User: What surface does this nanobody cover on its target, a RimI-like ribosomal protein S18 acetylase from Actinomycetes?

Target: MLARVPPIRPARRDDVERMRAIERAAGEMFRPLGMDLVADDEPLPAAHIQKFVDDDRAWVAEVDGTVAGYLLAAVVDGEGHVEQVSVDPAFAGRRIGAALVEHAASRYGDLTLTTFRDVAWNGPYYERLGFRWSDDDEIGPELRAVREAERAHGLDRWPRGCMRRPSVPGATLAP

Starting nanobody: EVQLVESGGGVVQPGGSLRLSCVASRIDIGYLMMAWYRQTPGNQRDWLATISRGGTLTYADSVKGRFTVSRDNAKNTVYLQMNSLRPEDTALYYCRDFFSEYWGQGTLVTVSS

The two are predicted to dock like this:
């Protein structure tokens, strides 16, 4: 009965710098894996995150009055796309990422994302949240453009792909 | 606050060329993944091309080899160079911050004699 799911709320403009700090902190988790390219990536500029906030496409999770994680969403190929979901490592193990993803699913239905296949808090984590790896012929042109940009940035140095989470009931798509 | 304004549309004969512009204000387009779309009456908007923050160019098969996206950061502008235009390229053309839900009014391209 008592899954302690943190409150999810729309992000506000005054959350933006905290969201960027979370992204930097979460990125540092990749450094021990030898993934310095990922760890050194800059967060989105504040003005860009503010657009998600202003469009009601950004959410935060609060723990005891502190923003502990965030999610940015977009529509890609006509489906909800998790552009970014990040949790402050200091708040790990509290199902914050799951709560943020469930909130996005309640708004958009089906969700897509791109992630690393073998990083424990990426592909394996999203599989536990109901995402499945997409085959090449299931990827639409906009999501393919995202993947090409990621490949050109060097992210495919590590195994990476697209995942999709059907909302329900999945009658036409055999899970 | 942030605005993207399309321009450069017009009437052109088949086989002709046209260059569209997308001028941004209050945001640096160098940090955006920018995309071009078009829409014909009664249809959904079709994705045409994308330029990533890192400069990677991606094109829909229908325009590959005929259309070119470029970016001029000094002018805060993204361009769509359209060559070898065909009547089926007649449409309303939009630029967009790829992850934004904002759609401007677009710029009309008509390819006819």
């Amino acid at each position: 009965m008592l899954a302690r799911v943190p409150p999810i709320r729309p992000a506000r403009r005054d959350d933006v710098e905290r969201m960027r700090a979370i992204e930097r902190a979460a990125g540092e988790m990749f450094r021990p894996l030898g993934m310095d390219l990922v760890a050194d990536d800059e967060p989105l500029p504040a003005a860009h995150i503010q657009k998600f906030v202003d469009d009601d496409r950004a959410w935060v999770a609060e723990v005891d009055g502190t923003v502990a994680g965030y999610l940015l969403a977009a529509v890609v190929d006509g489906e909800g796309h998790v552009e970014q979901v990040s949790v402050d490592p200091a708040f790990a193990g509290r199902r914050i990422g799951a709560a943020l993803v469930e909130h996005a699913a309640s708004r958009y239905g089906d969700l897509t994302l791109t992630t690393f296949r073998d990083v424990a808090w990426n592909g394996p984590y999203y599989e536990r949240l109901g995402f499945r790896w997409s085959d090449d012929d299931e990827i639409g042109p906009e999501l393919r453009a995202v993947r090409e940009a990621e490949r050109a940035h060097g992210l495919d140095r590590w195994p990476r792909g697209c995942m999709r989470r059907p909302s329900v009931p999945g009658a036409t798509l055999a899970p | 606050e942030v605005q993207l304004v399309e321009s450069g549309g017009g009437v052109v004969q088949p086989g002709g060329s046209l260059r569209l512009s997308c001028v941004a204000s209050r945001i640096d387009i160098g940090y955006l993944m920018m995309a071009w779309y078009r829409q014909t009456p009664g249809n959904q908007r079709d994705w045409l091309a994308t330029i990533s923050r890192g400069g990677t160019l991606t094109y829909a098969d229908s325009v590959k080899g005929r259309f070119t996206v470029s970016r001029d950061n000094a002018k805060n502008t993204v361009y769509l160079q359209m060559n070898s235009l065909r009547p089926e390229d007649t449409a309303l053309y939009y630029c967009r911050d790829f992850f934004s839900e904002y759609w401007g009014q677009g710029t009309l391209v008509t390819v006819s004699s």

Expert: It spans the target helices around H48 and A145 and the strands around A74 and E83. Numbering is sequential along each chain, not an antibody scheme. All structures and binding effects here are computed, not measured.

User: Consider I27K, L32N and F99V. Do they raise, lower or preserve binding?

Expert: They are predicted to raise it. In CDR1, K27 lies near the target's acidic D54 and D55, while N32 trades leucine's packing on target H48 for a hydrogen bond to target K51. In CDR3, V99 keeps contact with target F52 and R57 but loses A74, E83 and V146. The pose shifts too, so no single change earns the credit. This design becomes the parent, the base for further changes.

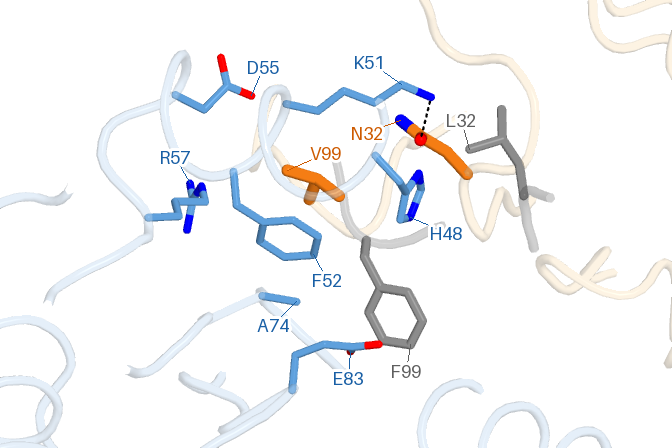
F99V and L32N near target K51, F52 and R57, with old side chains gray, new ones orange and target residues blue. The close-ups each come from a single predicted structure, whose polar contacts are dashed; the text goes by what most predictions agree on, which may be fewer bonds.

User: Does binding get worse or better with N32D and F98G?

Expert: Better, the prediction says. The negatively charged D32 forms salt bridges with target K51 and R57, although target D55 is close. G98 gives up phenylalanine's packing on target V76 and E142 but keeps the backbone hydrogen bond to V75. Both changes carry forward.

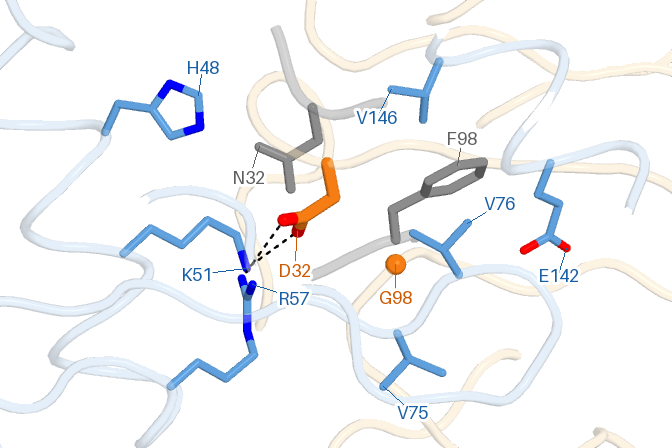
F98G and N32D near target K51, R57, V75 and E142.

User: Verdict on K27I with V99F?

Expert: Strongly detrimental, as modelled. Restoring these starting residues removes K27's salt bridge to target D55 and moves position 99's packing from target R57 to A74. Binder D32 also loses R57, so weaker charge pairing may be responsible.

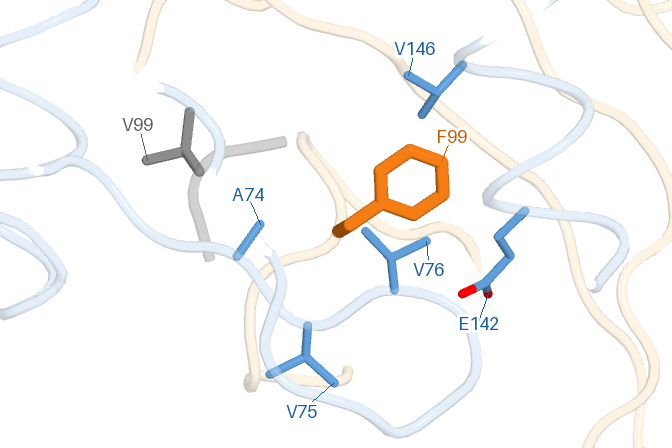
V99F near target A74 and V75, with the old binder laid onto the new pose.

User: Consider Y31F, D32K and T58K. What happens to binding?

Expert: It is predicted to fall sharply, with no reliable pose. In the parent, Y31 rests on target A47, H48 and K51, and T58 in CDR2 on target A145 and E148. Lysine at 32 would face the target's positive K51 and R57, a plausible source of repulsion.

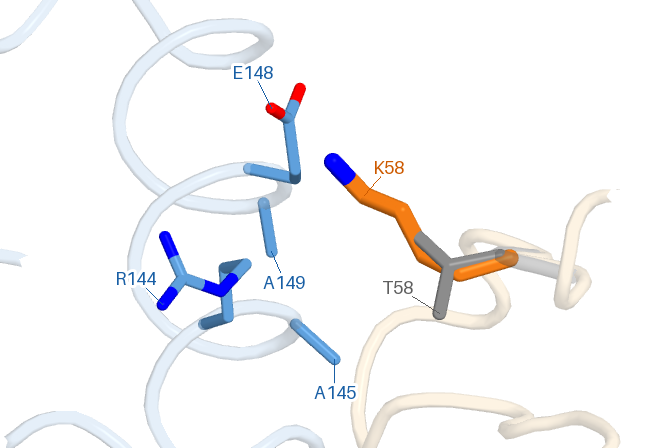
T58K near target A145 and E148, laid onto the parent's pose.

User: Worse or better with I29K and R53K?

Expert: Much worse, by prediction. Position 29 only grazes target K51 either way, though lysine brings a like charge there. In CDR2, K53 keeps arginine's salt bridge to target E83 but loses its packing on H48, which may matter more.

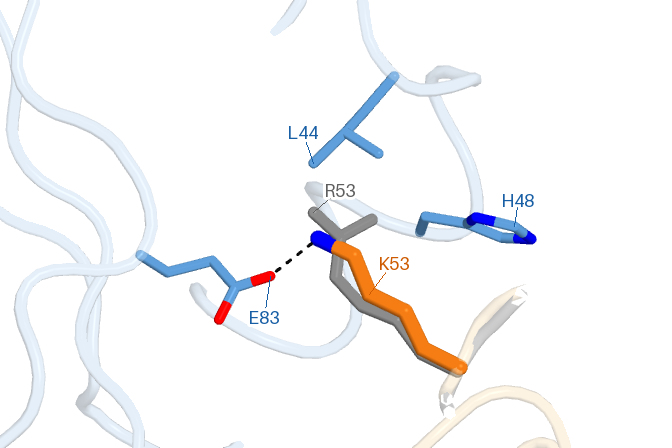
R53K near target L44, H48 and E83.

User: Verdict on Y31Q with T58I?

Expert: Heavily detrimental in the model. Q31 still touches target H48 and K51 but loses A47 and the backbone hydrogen bond to H48. I58 keeps threonine's partners. The broad tyrosine ring may fit this helix better.

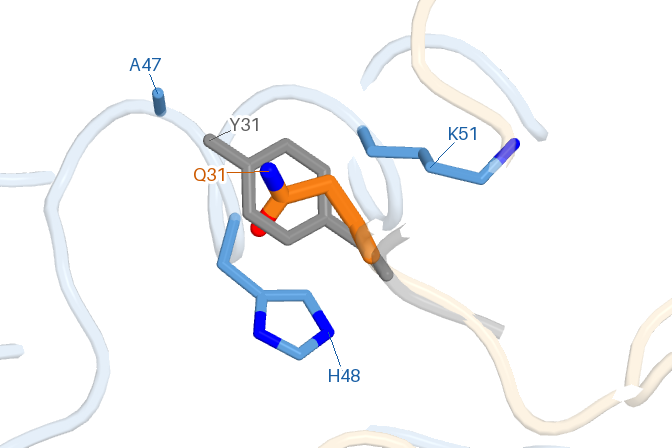
Y31Q near target A47, H48 and K51.

User: Consider D28I and G98L. Is binding raised, lowered or preserved?

Expert: Greatly lowered, in the prediction. I28 barely reaches target K51, which aspartate packs against. L98 keeps the backbone bond to target V75 and adds contact with E142, but the pose shifts and binder D32 loses target R57. Added bulk may displace the loops.

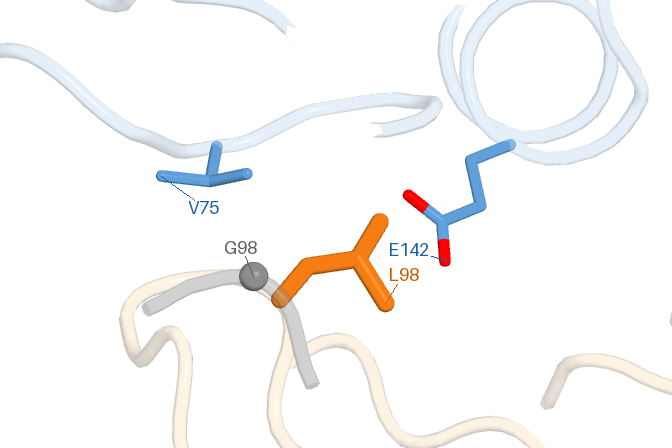
G98L near target V75 and E142.

User: Does binding get worse or better with D28G, T50I and R96K?

Expert: Worse, the model suggests. G28 largely lets go of target K51, while I50 in CDR2 extends its packing from target A145 to P141 and E142. K96 in CDR3 keeps the salt bridge to target E142 but loses arginine's hydrogen bond to the V75 backbone. The D32 bridge to target R57 also disappears.

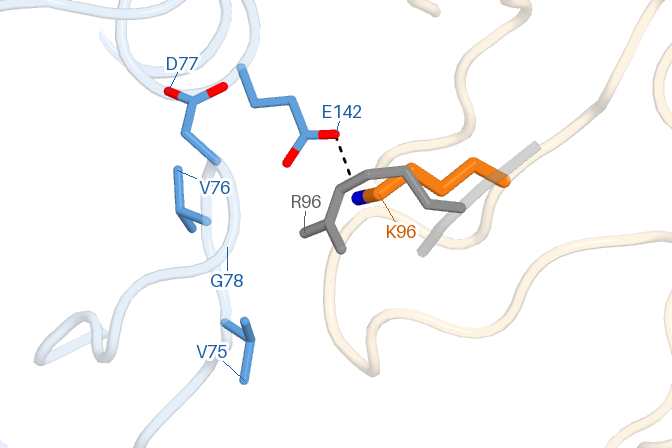
R96K near target V75 and E142.

User: Verdict on I29V with D97T?

Expert: Detrimental, as computed. V29 loses a faint contact with target K51, and position 97 only brushes target V75 either way. Binder Y31 slips off target A47, but these small differences explain little.

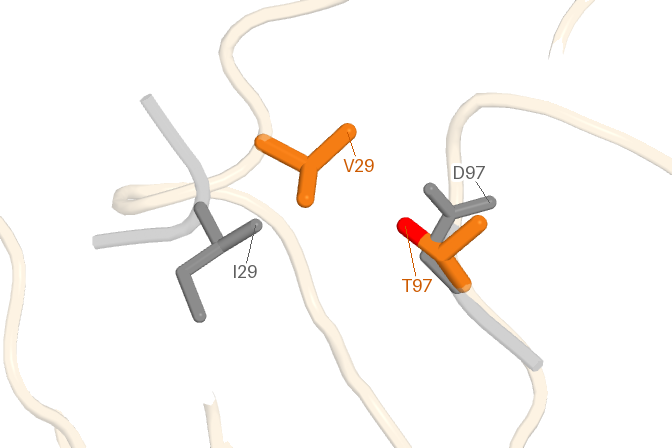
D97T and I29V, with no target residue close enough to draw.

User: Consider D32E, A35R and S52N. Which way does binding go?

Expert: Far down, by prediction, and no dependable pose emerges. E32 lengthens a side chain paired with target K51 and R57, and N52 replaces a serine that skims target A149. The parent's A35 sits against target E142, where arginine may be too bulky despite its favorable charge.

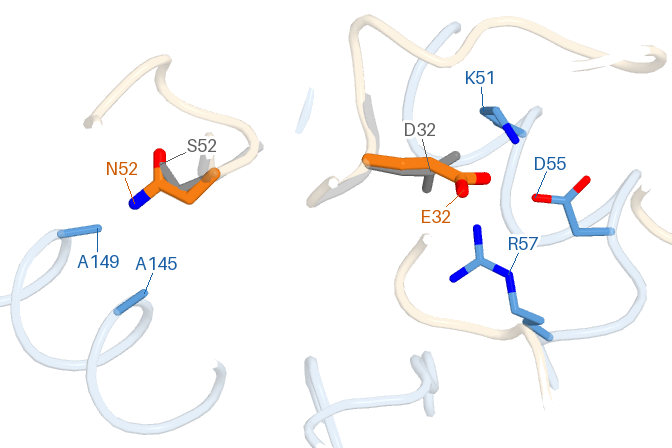
D32E and S52N near target K51, R57 and A149, laid onto the parent's pose.

User: Worse or better with Y31I, D32E and S52G?

Expert: Predicted to be worse. I31 loses target A47 and the backbone bond to H48. E32 keeps the salt bridge to target R57 but loses K51, while remaining near D55. G52 drops a marginal contact with target A149. Keeping the charge at 32 does not keep both partners here.

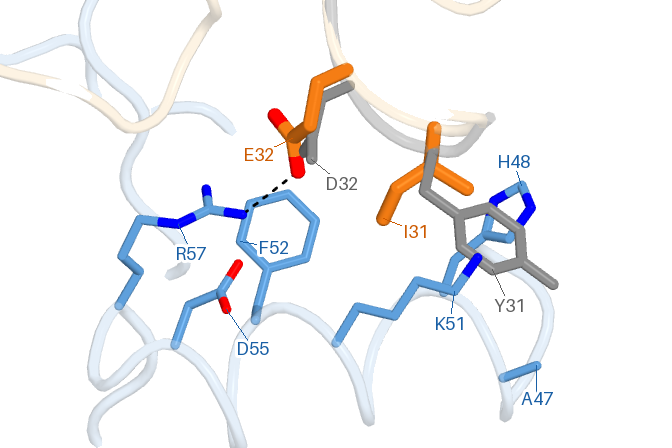
D32E and Y31I near target A47, H48, K51 and R57.

User: Verdict on Y31F, R96K and G98E?

Expert: Severely detrimental in the prediction, with no trustworthy pose. F31 lacks tyrosine's hydroxyl, and K96 lacks the guanidinium group of the arginine linking target V75 and E142. E98 would put negative charge near target E142. Any of these could contribute.

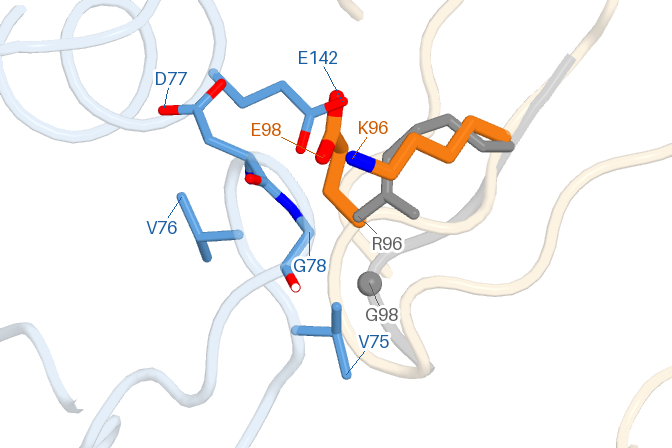
R96K and G98E near target V75 and E142, laid onto the parent's pose.

User: Consider A35R with R53F. Is binding raised, lowered or preserved?

Expert: Sharply lowered, as modelled, without a settled pose. Phenylalanine cannot keep R53's salt bridge to target E83. Both designs containing A35R lose their pose, which suggests crowding at target E142, though that change never appears alone.

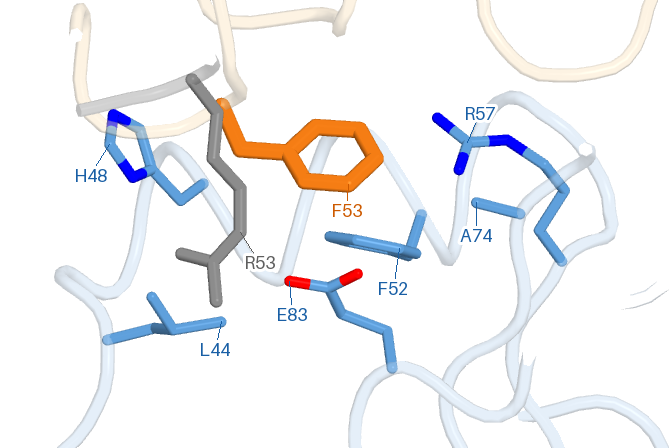
R53F near target H48, F52 and E83.

User: Does binding get worse or better with D28S and R53H?

Expert: Better, according to the model. S28 replaces packing on target K51 with a hydrogen bond involving the backbone. H53 keeps contact with target H48 and gives up E83, so that salt bridge appears dispensable. Both changes enter the parent.

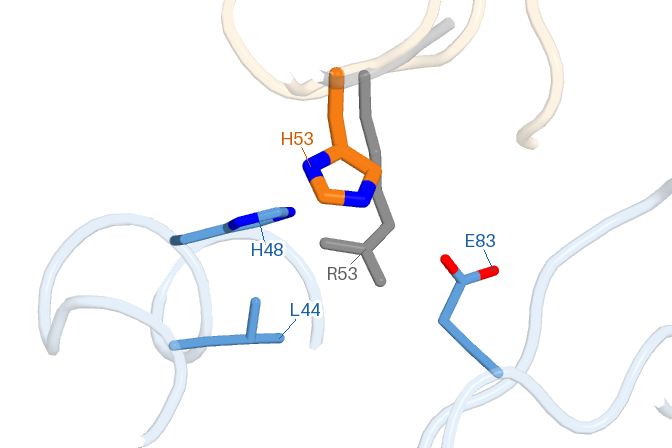
R53H near target L44, H48 and E83.

User: Verdict on H53Q with R96F?

Expert: Predicted to be highly detrimental, leaving no credible pose. Q53 removes the ring resting on target H48. Phenylalanine at 96 can supply neither the salt bridge to target E142 nor the side-chain hydrogen bond to V75, probably the larger loss.

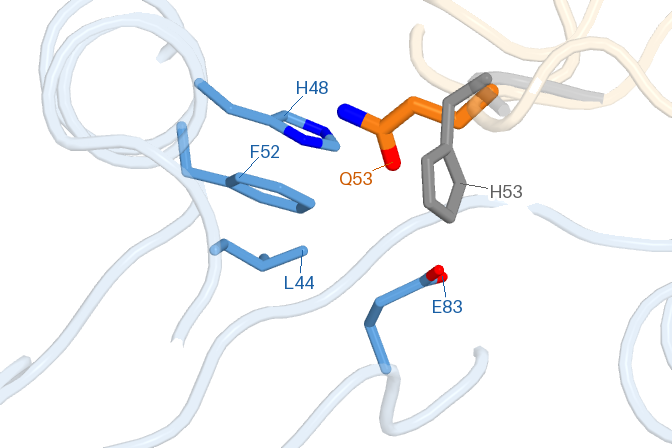
H53Q near target H48 and E83, laid onto the parent's pose.

User: Consider D32L and H53R. What do they do to binding?

Expert: They are expected to lower it greatly, and the pose is unresolved. Arginine at 53 works against target H48 in earlier parents, so suspicion falls on L32, which cannot form salt bridges with target K51 and R57.

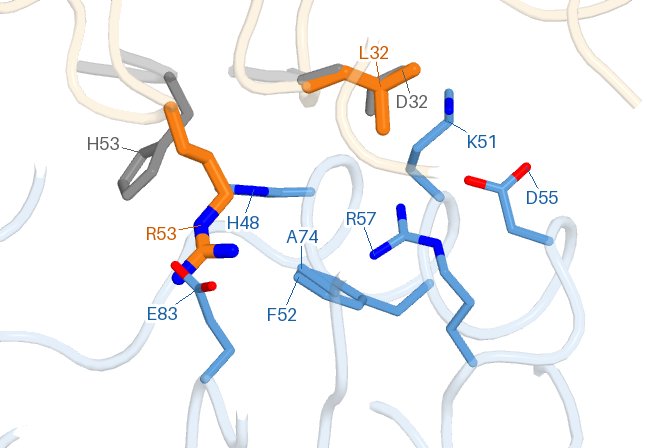
H53R and D32L near target H48, K51 and R57, laid onto the parent's pose.

User: Worse or better with D32L and E101D?

Expert: Far worse, in the model. L32 touches target K51 but loses both salt bridges. In CDR3, the shorter D101 loses glutamate's packing on target V75 and barely reaches G78. This again points to the charge at 32, without isolating it.

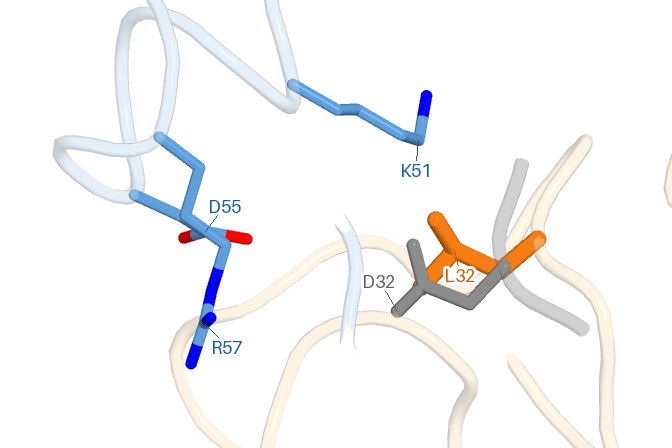
D32L near target K51, D55 and R57.

User: Which design is best overall, and what does this target want?

Expert: The best combines I27K, D28S, L32D, R53H, F98G and F99V. It has a confidently modelled interface and is predicted to bind far better than the start.

Its sequence: EVQLVESGGGVVQPGGSLRLSCVASRKSIGYDMMAWYRQTPGNQRDWLATISHGGTLTYADSVKGRFTVSRDNAKNTVYLQMNSLRPEDTALYYCRDGVSEYWGQGTLVTVSS

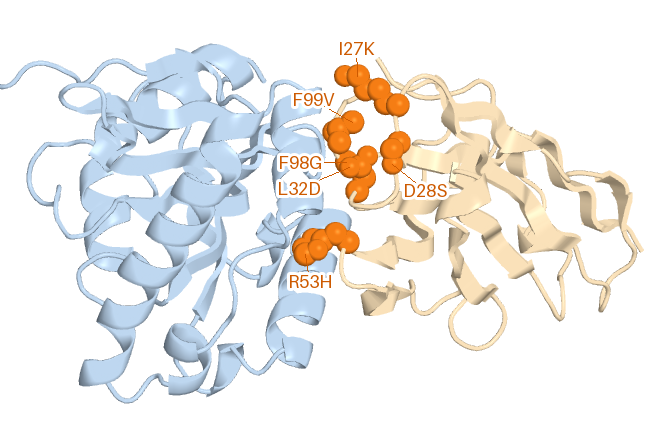
The final complex, with the target pale blue, the binder pale orange and side chains that differ from the start as orange spheres.

The predictions favor matched charges in CDR1: lysine at 27 for target D55, and aspartate at 32 for target K51 and R57. Around them, serine at 28, tyrosine at 31 and histidine at 53 hold the target helix bearing H48 and K51. In CDR3 they favor arginine at 96, linking target E142 to the V75 backbone, glycine at 98, valine at 99 and glutamate at 101. The binder's framework Y37 and W47 meet target E142 and P141, while its threonines at 50, 56 and 58 cover target A145 and A149.

They disfavor bulk at binder positions 35, 98 and 99, replacing Y31 or R96, and removing or reversing the charge at 32. Because every design combines changes, these preferences remain inferences.